Minibinder design against VanY

The target was the D-alanyl-D-alanine carboxypeptidase VanY from Bacillales, possibly a single domain of it.

Target sequence: MLTIFLISSGYRDFQEQKQLYEKMGSDYALPAGYSEHNLGLSLDIGSTQKKMEKAPEGKWIEENVWKHGFVLRYPKNKSNITGIQYEPWHIRYVGLPHSAIMQKKNFTLEEYLEFLKEEKEVSTEVEGKKYTVSYYKVSENMKVNVPANKQYEISGNNMDGVIVTVQE

Starting binder: MTELAKEFLEMLKRGEDVFDEDLEFDSPEELIEFILAYPRIQRELAESKGGLDRWRDRNGRFFFFDFRR

Predicted structure:
């Protein structure tokens, strides 16, 4: 059985997003400056065979992209949290272990970020690699503990803090 | 990485619009190779255009996860 994935959208600049919003309306697009496509972290994935909701490509995305640091950004039945209706084509890069944690716990990005803020520190293992994810609230005198001899990443949480990810 | 995915990534590095036509991938492996390279390249282009400080989520907050670099 031949499976053919289609990529129909990636990065959009501010003017492109504005035109899309005006064309599609708020139910299907975000205002300029509010879309993850404006960050270059999102792709719209489709199927040449069927609409993604019913396509084997859509099922493959849901079951597999988390292994590669992507998530289905706007899942079914979560629009009250995300503010966006179900988009089976829209994947967003968050990196590992974040995508794996989100998949396991059935979290949207919004839920994951609040979870990290509440837990402060979470450890997990993904395919034999151990990770520790820590949340730190930003303040003038904050201290962020990073290891001298391990790989790490630091990211904002788009609220009040930073997230430090260490691969043990 | 397949030659097709490599060609599209080189076009992206030059700032060319690769989505003028839909990009088709015959296998999950080919798709994965492309999508793993894509966010880094596009983020670099967006930063060079000075646009990242304007991006917000649905609630008016900036969303970003930095890759380690």
């Amino acid at each position: 059985m031949l499976t053919i994935f289609l990529i129909s959208s990636g990065y959009r600049d501010f003017q492109e997003q504005k035109q899309l919003y005006e064309k599609m309306g708020s139910d299907y697009a975000l205002p300029a400056g509010y879309s993850e496509h404006n960050l270059g972290l999102s792709l719209d994935i489709g199927s040449t065979q069927k609409k993604m909701e019913k396509a084997p490509e859509g099922k493959w995305i849901e079951e597999n992209v988390w292994k590669h640091g992507f998530v289905l950004r706007y899942p079914k039945n979560k629009s009250n949290i995300t503010g966006i209706q179900y988009e089976p084509w829209h994947i967003r890069y968050v990196g590992l272990p974040h995508s794996a944690i989100m998949q396991k716990k059935n979290f949207t990005l919004e839920e994951y970020l609040e979870f990290l803020k509440e837990e402060k520190e979470v450890s997990t293992e993904v395919e034999g690699k151990k990770y520790t994810v820590s949340y730190y609230k930003v303040s003038e005198n904050m201290k962020v503990n990073v290891p001298a001899n391990k790989q790490y990443e630091i990211s904002g949480n788009n609220m009040d803090g930073v997230i430090v990810t260490v691969q043990e | 990485m397949t030659e097709l995915a490599k060609e599209f990534l080189e076009m992206l590095k030059r700032g060319e619009d690769v989505f003028d036509e839909d990009l088709e991938f015959d296998s999950p492996e080919e798709l994965i190779e492309f999508i793993l390279a894509y966010p880094r390249i596009q983020r670099e282009l967006a930063e060079s255009k000075g646009g990242l400080d304007r991006w917000r989520d649905r609630n008016g907050r900036f969303f970003f996860f930095d890759f380690r670099r």

All structures and binding effects described here were computed rather than measured.

Against the starting design, F19D/F25I/G51D was predicted to bind better, and it became the baseline. The start had no reliable binding mode. Now Ile25, in the binder's first strand, paired backbones with target Phe5 and lay against target Ile7, plausibly helped by isoleucine's preference for strands. Binder loop residue Asp51 hydrogen-bonded to target Tyr11, while binder Asp19 sat near the like-charged target Glu16. No single mutation could be credited.

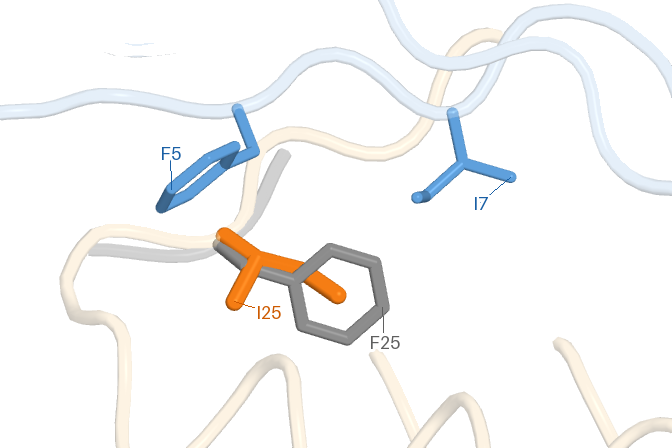
F25I beside target Phe5 and Ile7, with the old side chain gray, the new one orange and target residues blue. Each close-up shows one of several predicted models, with close polar atoms joined by dashes; the text follows the consensus of the predictions, so the two can differ.

Swapping in F63L/F64L/F65D was predicted to leave an equally good binder, so the baseline stayed. In the binder's C-terminal tail, Leu63 kept target Asn158 but lost Leu39. Binder Phe64 had nestled among target Val94, His98, Leu113 and Ile163, whereas Leu64 met only Leu109, and binder Asp65 lost a backbone hydrogen bond to target Ser155. These tail contacts seemed to contribute little.

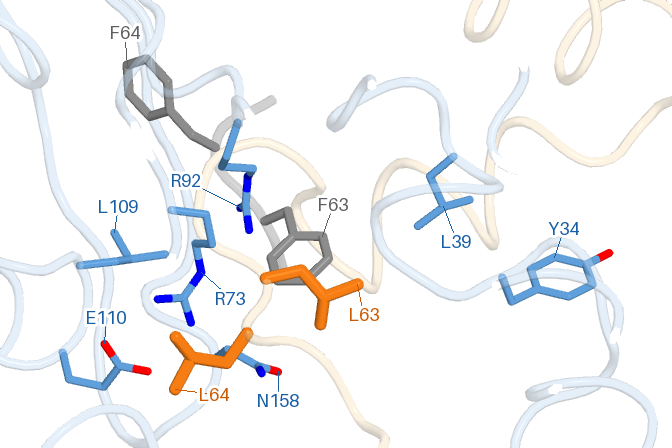
F64L and F63L near target Leu39, Leu109 and Asn158, with the old binder laid onto the new pose.

With Y38H/F63L/F67V, binding was expected to decrease from the baseline, and no dependable pose remained. Tyr38, in the binder's second helix, had rested on target Gly10 and Leu43 and hydrogen-bonded to the Tyr11 backbone. In the tail, binder Phe63 had touched target Leu39 and Asn158, and binder Phe67 had paired with target Ile154. F63L had just been tolerated in other company, so it seemed an unlikely sole cause.

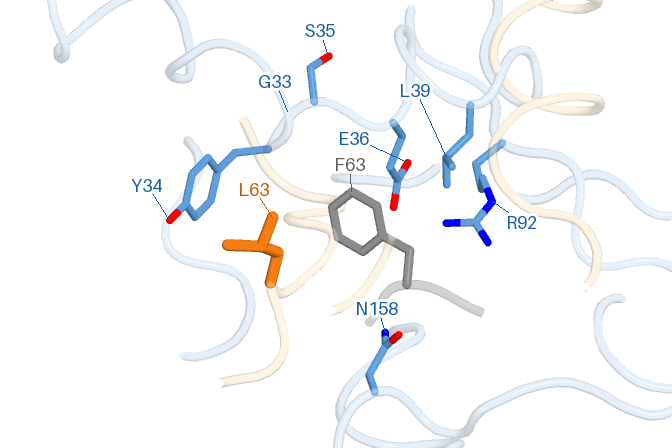
F63L near target Leu39 and Asn158, with the variant laid onto the earlier design's pose.

The predicted verdict on Y38R/R58D/D66E was weaker binding, again without a reliable pose. Binder loop residue Arg58 had hydrogen-bonded to the backbone of target Gly83, and binder Asp66 had lain near target Glu153, a charge pairing that glutamate would not relieve. Arginine at binder position 38 may have been ill suited to the greasy target Leu43, though it was not tested alone.

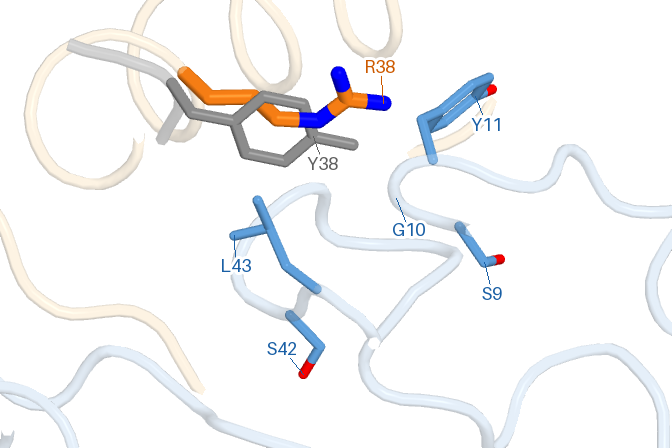
Y38R with target Gly10, Tyr11 and Leu43.

The modelled interaction of A46V/R56H/F64G kept the baseline's strength, and the variant was not retained. Val46, in the binder's second helix, added target Leu39 to its Tyr11 contact. Binder loop residue His56 kept the backbone bond to target Gly33 and gained a hydrogen bond to Tyr34. Binder Gly64 gave up all the phenylalanine's hydrophobic contacts, again suggesting that the ring was dispensable.

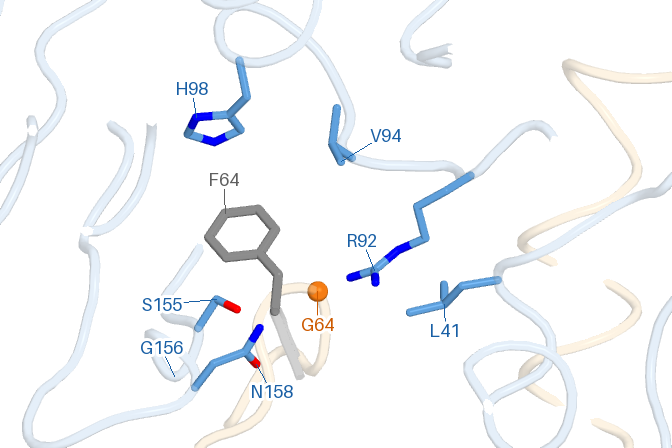
F64G with target Val94, His98, Ser155 and Asn158.

Relative to the baseline, L23N/F64Y/F65L was predicted to bind worse. Asn23, in the binder's strand, preserved the leucine's backbone pairing with target Ile7. The pose moved, however, and binder Tyr64 and Leu65 only grazed the surface around target Ser155. Since the tail had tolerated other losses, placing a polar residue against target Ile7 may have mattered, but the contacts did not settle it.

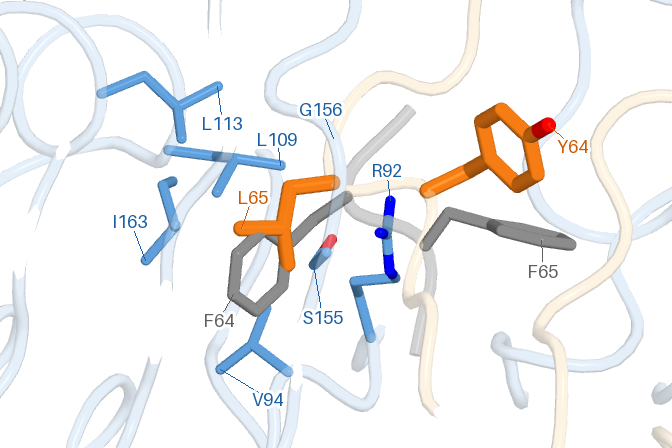
F64Y and F65L near target Arg92, Val94 and Ser155.

Introducing R54Q/D66P/R69L was expected to give a binder no stronger or weaker than the baseline. Binder loop residue Gln54 leaned on target Phe14 as arginine had. Binder Pro66 replaced a like-charge approach to target Glu153 with contacts to Glu153 and Val94, while the binder's last residue stayed free. Neighboring tail residues traded partners for no net gain.

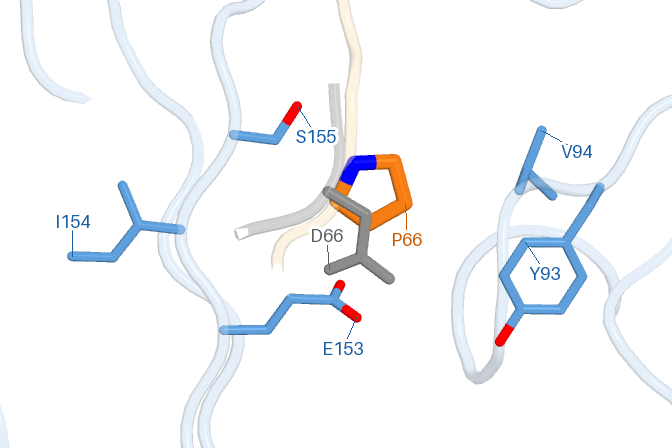
D66P with target Val94 and Glu153.

For R54Q/R58N/F62L, predicted binding stayed level with the baseline. This time binder Gln54 left target Phe14. Binder Asn58 exchanged target Gly83 and Ile84 for Leu30, and binder Leu62 gained a backbone hydrogen bond to target Asn158. Binder Arg68 also lost its salt bridge to target Glu153, so neither that bridge nor the two replaced arginines appeared essential.

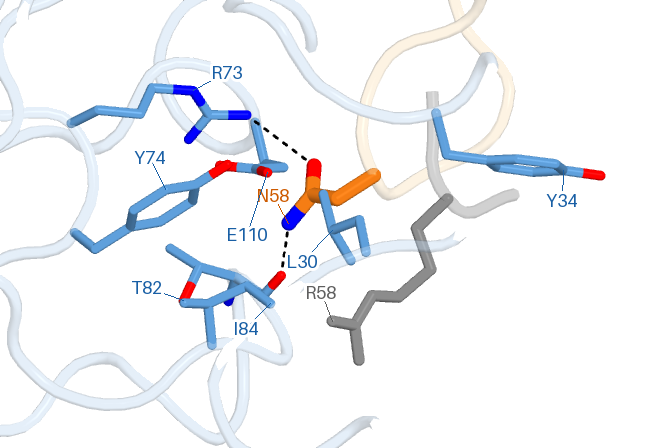
R58N near target Leu30 and Ile84.

The computed verdict on D22E/A46F/R58D was no real change in binding. Binder loop residue Glu22 still touched target Leu6, and binder Asp58 had no lasting partner. The bulky binder Phe46 met target Leu39 instead of Tyr11, and the pose shifted, breaking the hydrogen bond between binder Asp51 and target Tyr11. Tolerance of R58D here made it a weaker suspect in Y38R/R58D/D66E.

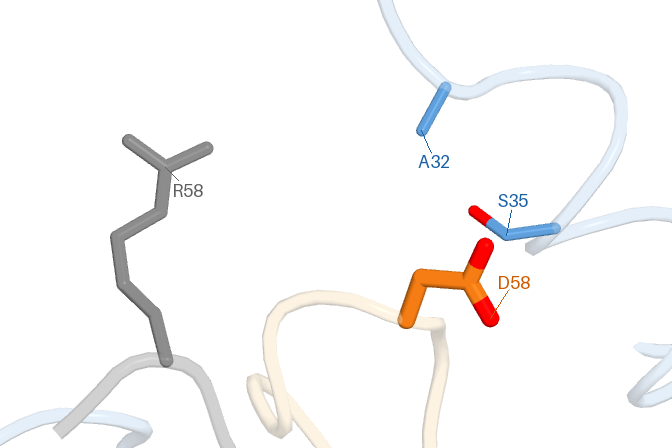
R58D near target Ala32 and Ser35, with the old binder laid onto the new pose.

The predicted interaction of F34A/R43E/F63W lost a great deal of strength against the baseline, leaving no credible pose. In the binder's second helix, Phe34 had covered target Ile7, and Arg43 had skimmed target Leu39 and Gly40. Removing the ring probably uncovered a hydrophobic patch, but the charge reversal or the larger tryptophan in the binder's tail could also have contributed.

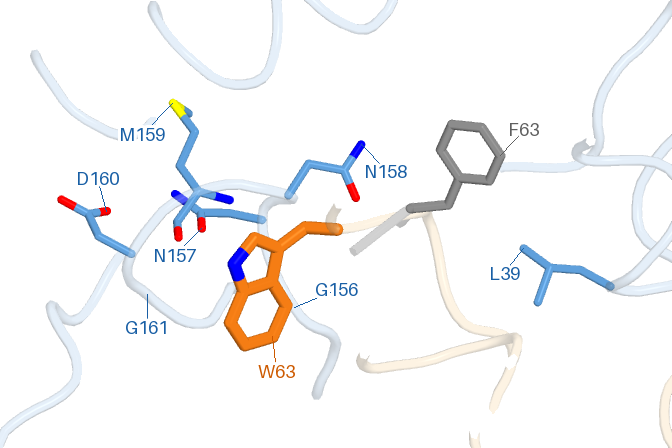
F63W near target Leu39 and Asn158, with the variant laid onto the earlier design's pose.

Compared with the baseline, Y38H/L52W/F63L was predicted to bind worse and could not be placed reliably. Binder loop residue Leu52 had sat against target Leu39, where tryptophan may have been too large. This was also the second setback for Y38H together with F63L, so disturbing the binder's contacts with both target Leu43 and Leu39 was another possible explanation.

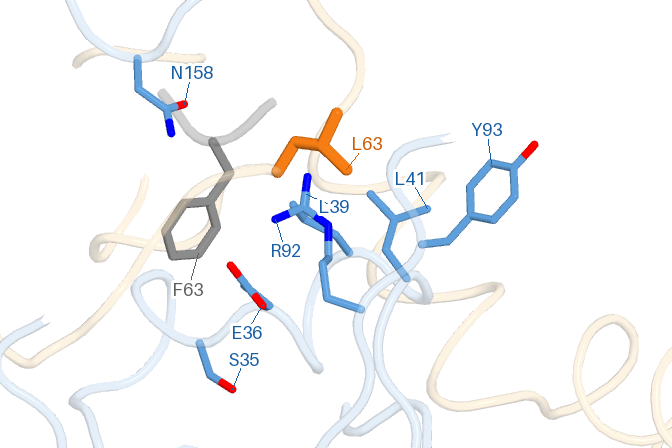
F63L near target Glu36, Leu39 and Asn158, with the variant laid onto the earlier design's pose.

Swapping in R43K/D57N/F67E was predicted to leave binding about the same. Binder Arg43 and loop residue Asp57 had made only glancing contacts, and their replacements made no stable ones. Binder Glu67 abandoned the backbone pairing with target Ile154 and the pose shifted, further evidence that the tail's attachment was optional.

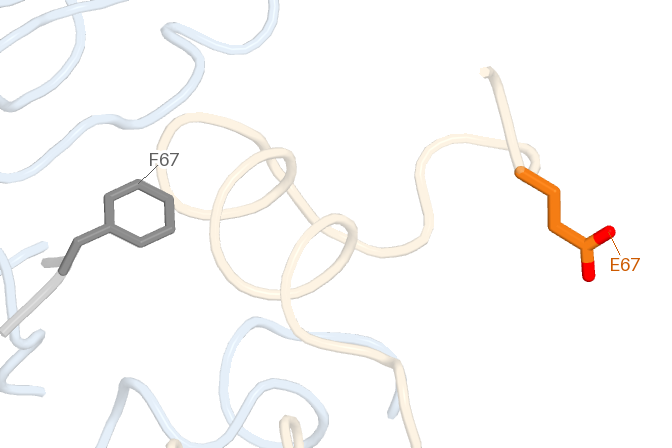
F67E, with the old binder laid onto the new pose and no target residue close enough to draw.

With I35A/P39V/K49R, binding was expected to increase greatly, and this variant became the baseline. All three mutations lay in the binder's second helix. Ala35 kept target Phe70 while releasing Leu43, and Val39 added target Leu41 to the proline's Phe70 and Tyr93 contacts. Binder Leu36 newly reached those same two rings. Binder Arg49 lacked the lysine's salt bridge to target Asp13.

Proline lacks the backbone NH that a helix needs, so replacing it may have regularized the helix, while the small alanine may have let it settle closer. The mutations were not tested separately.

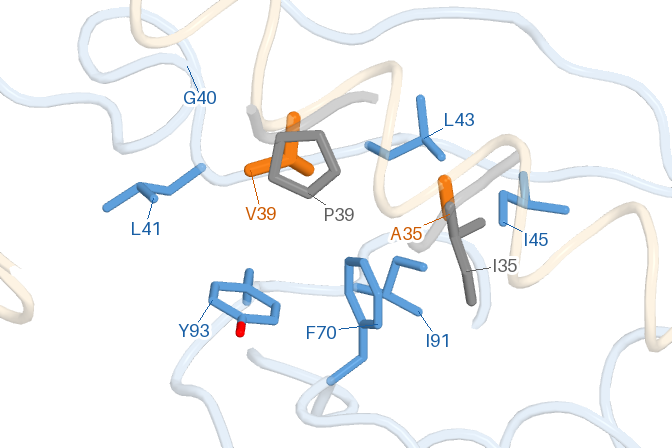
P39V and I35A with target Leu41, Leu43, Phe70 and Tyr93.

The predicted verdict on Y38H/Q42A/F65D was improved binding, and it was carried forward as the baseline. Binder His38 lost the tyrosine's hydrogen bond to target Gly10 but touched Gly10, Tyr11 and Leu43. Binder Ala42 kept target Tyr11 and Gly40, while binder Asp65 drew away from target Val94 and His98. Binder Leu12 and Leu45 also reached target Tyr11, and binder Arg49 met target Asp13.

Smaller helix side chains may have allowed a closer fit around target Tyr11. Y38H had appeared in two variants with weaker predicted binding, so its effect probably depended on the surrounding sequence.

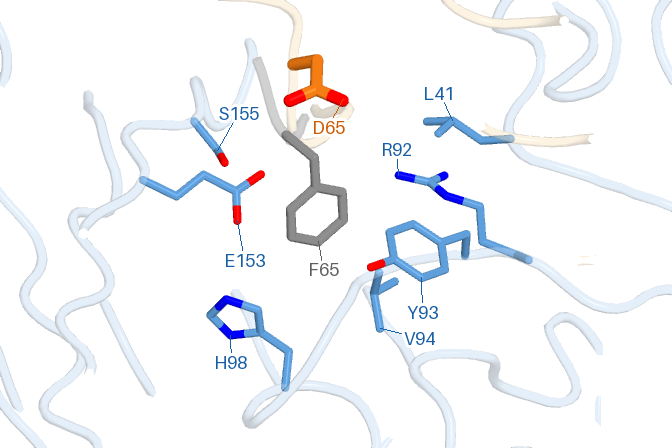
F65D near target Val94, His98, Glu153 and Ser155.

The modelled interaction of F62Y/F64L/F67V matched the new baseline in strength, and the variant was set aside. Binder Tyr62 turned a light touch into broad contact that included target Leu109, Leu113 and Ile163. Binder Leu64 and Val67, however, let go of the strand around target Ser155. The tail seemed merely to exchange one foothold for another.

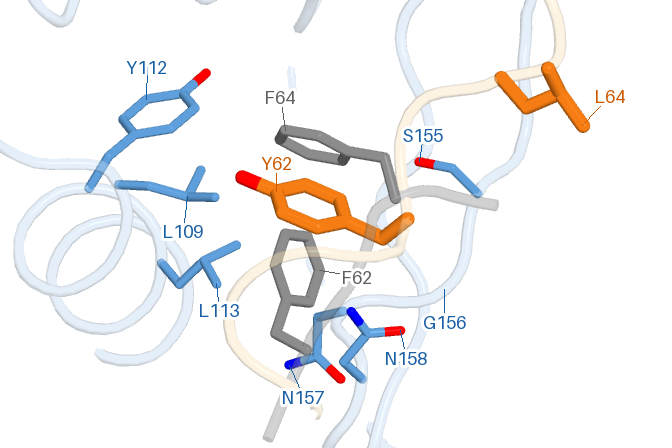
F62Y and F64L near target Leu109, Leu113 and Ser155, with the old binder laid onto the new pose.

Against the baseline, D22E/L31F/F64W was predicted to be equivalent. Phe31, early in the binder's second helix, added target Ile7 and Trp60 to the leucine's Phe5 and Ile45 contacts. Binder Glu22 remained marginal, and binder Trp64 moved its backbone bonding to target Asn158. The hydrophobic patch accepted a ring, but binder Phe34 lost target Leu43 and binder His38 lost target Tyr11, perhaps offsetting any benefit.

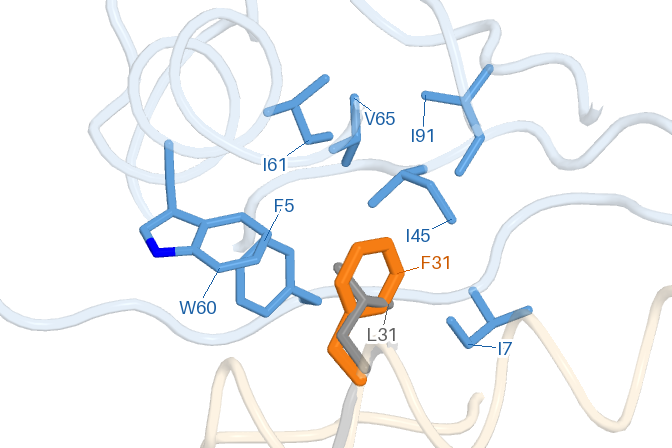
L31F with target Phe5, Ile7, Ile45 and Trp60.

Introducing E24D/V39T/F67M was expected to leave an equally good binder. In the binder's strand, the shorter Asp24 kept target Ile4 but lost Thr48. Binder Thr39 kept target Tyr93 but lost Phe70, and binder Met67 came free. Threonine resembles valine in shape and has a backbone NH, so the result was consistent with proline removal mattering more than strict hydrophobicity.

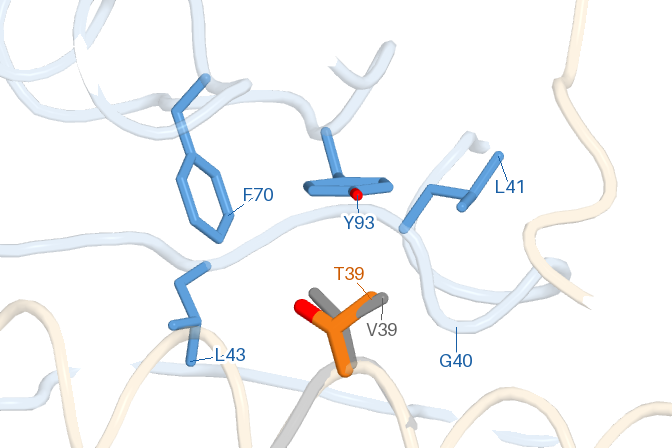
V39T with target Phe70 and Tyr93.

For D26V/F63E/D66L, computed binding held level with the baseline. Val26, just past the binder's strand, gained a backbone hydrogen bond to target Thr3 and contact with Ile4. Binder Glu63 paired backbones with target Gly156, and binder Leu66 reached target Tyr93 and Val94. Meanwhile binder Arg58 took over from Arg56 at target Gly33 and Tyr34. These peripheral additions brought no apparent advantage.

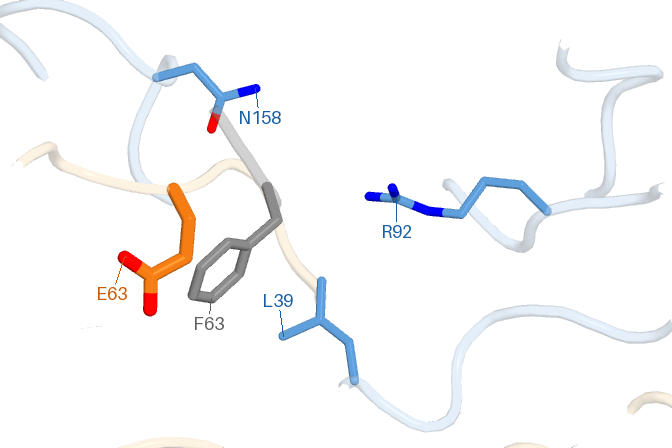
F63E near target Leu39, Arg92 and Asn158.

The predicted verdict on E24V/F62Y/F64L was unchanged binding. Binder Val24 exchanged target Ile4 and Thr48 for Leu6, and binder Leu64 lost the backbone bonds to target Ser155 and Gly156. Binder Tyr62 only brushed target Asn158 and Met159, so its earlier broad contact was probably not a fixed feature.

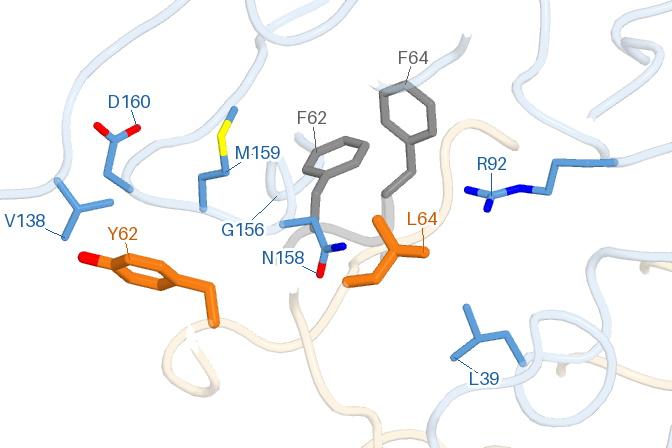
F64L and F62Y near target Gly156, Asn158 and Met159, with the old binder laid onto the new pose.

The best design overall combined F19D/F25I/G51D, I35A/P39V/K49R and Y38H/Q42A/F65D. It was predicted to bind far better than the start, with a confidently modelled interface.

Final binder: MTELAKEFLEMLKRGEDVDDEDLEIDSPEELIEFALAHVRIARELAESRGDLDRWRDRNGRFFFDDFRR

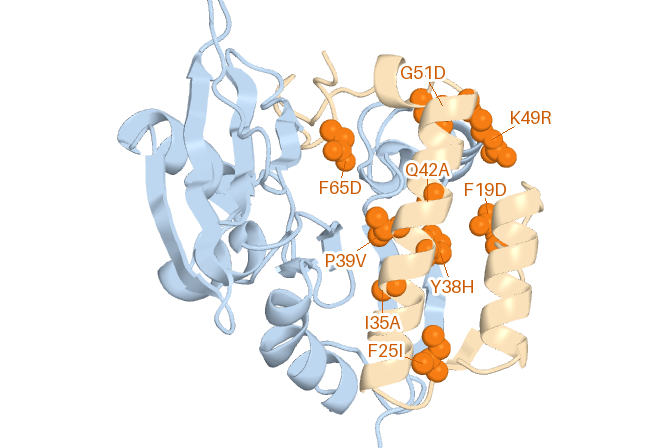
The whole final complex, with the target pale blue, the binder pale orange and side chains that differ from the start as orange spheres.

The predictions favored a strand and a helix as the core of the interface. Binder Leu23 and Ile25 paired backbones with target Ile7 and Phe5, and both set hydrophobic side chains against Ile7. Along the helix, hydrophobic binder residues 28, 31, 32 and 34 covered target Phe5, Ile7, Leu43, Ile45 and Trp60. Binder Ala35, Leu36 and Val39 faced target Phe70, with the latter two also reaching Tyr93. The favored pattern had small residues at binder positions 35 and 42, valine or threonine at 39, and histidine at 38 in that setting.

Target Tyr11 was the other focus, surrounded by binder Leu12, His38, Ala42, Leu45, Ala46 and Arg49 and hydrogen-bonded by binder Asp51. Binder Arg49 formed a salt bridge with target Asp13 in the final model, while binder Leu52 and Trp55 covered target Leu39.

The predictions argued against proline at binder position 39 and gave reason for caution with Asn23, Ala34, Arg38, Glu43, Trp52, Trp63 and the Y38H/F63L pairing, although each was tested only alongside other mutations. The binder's tail, from position 62 onward, accepted many side chains, and adding contacts there never improved predicted binding.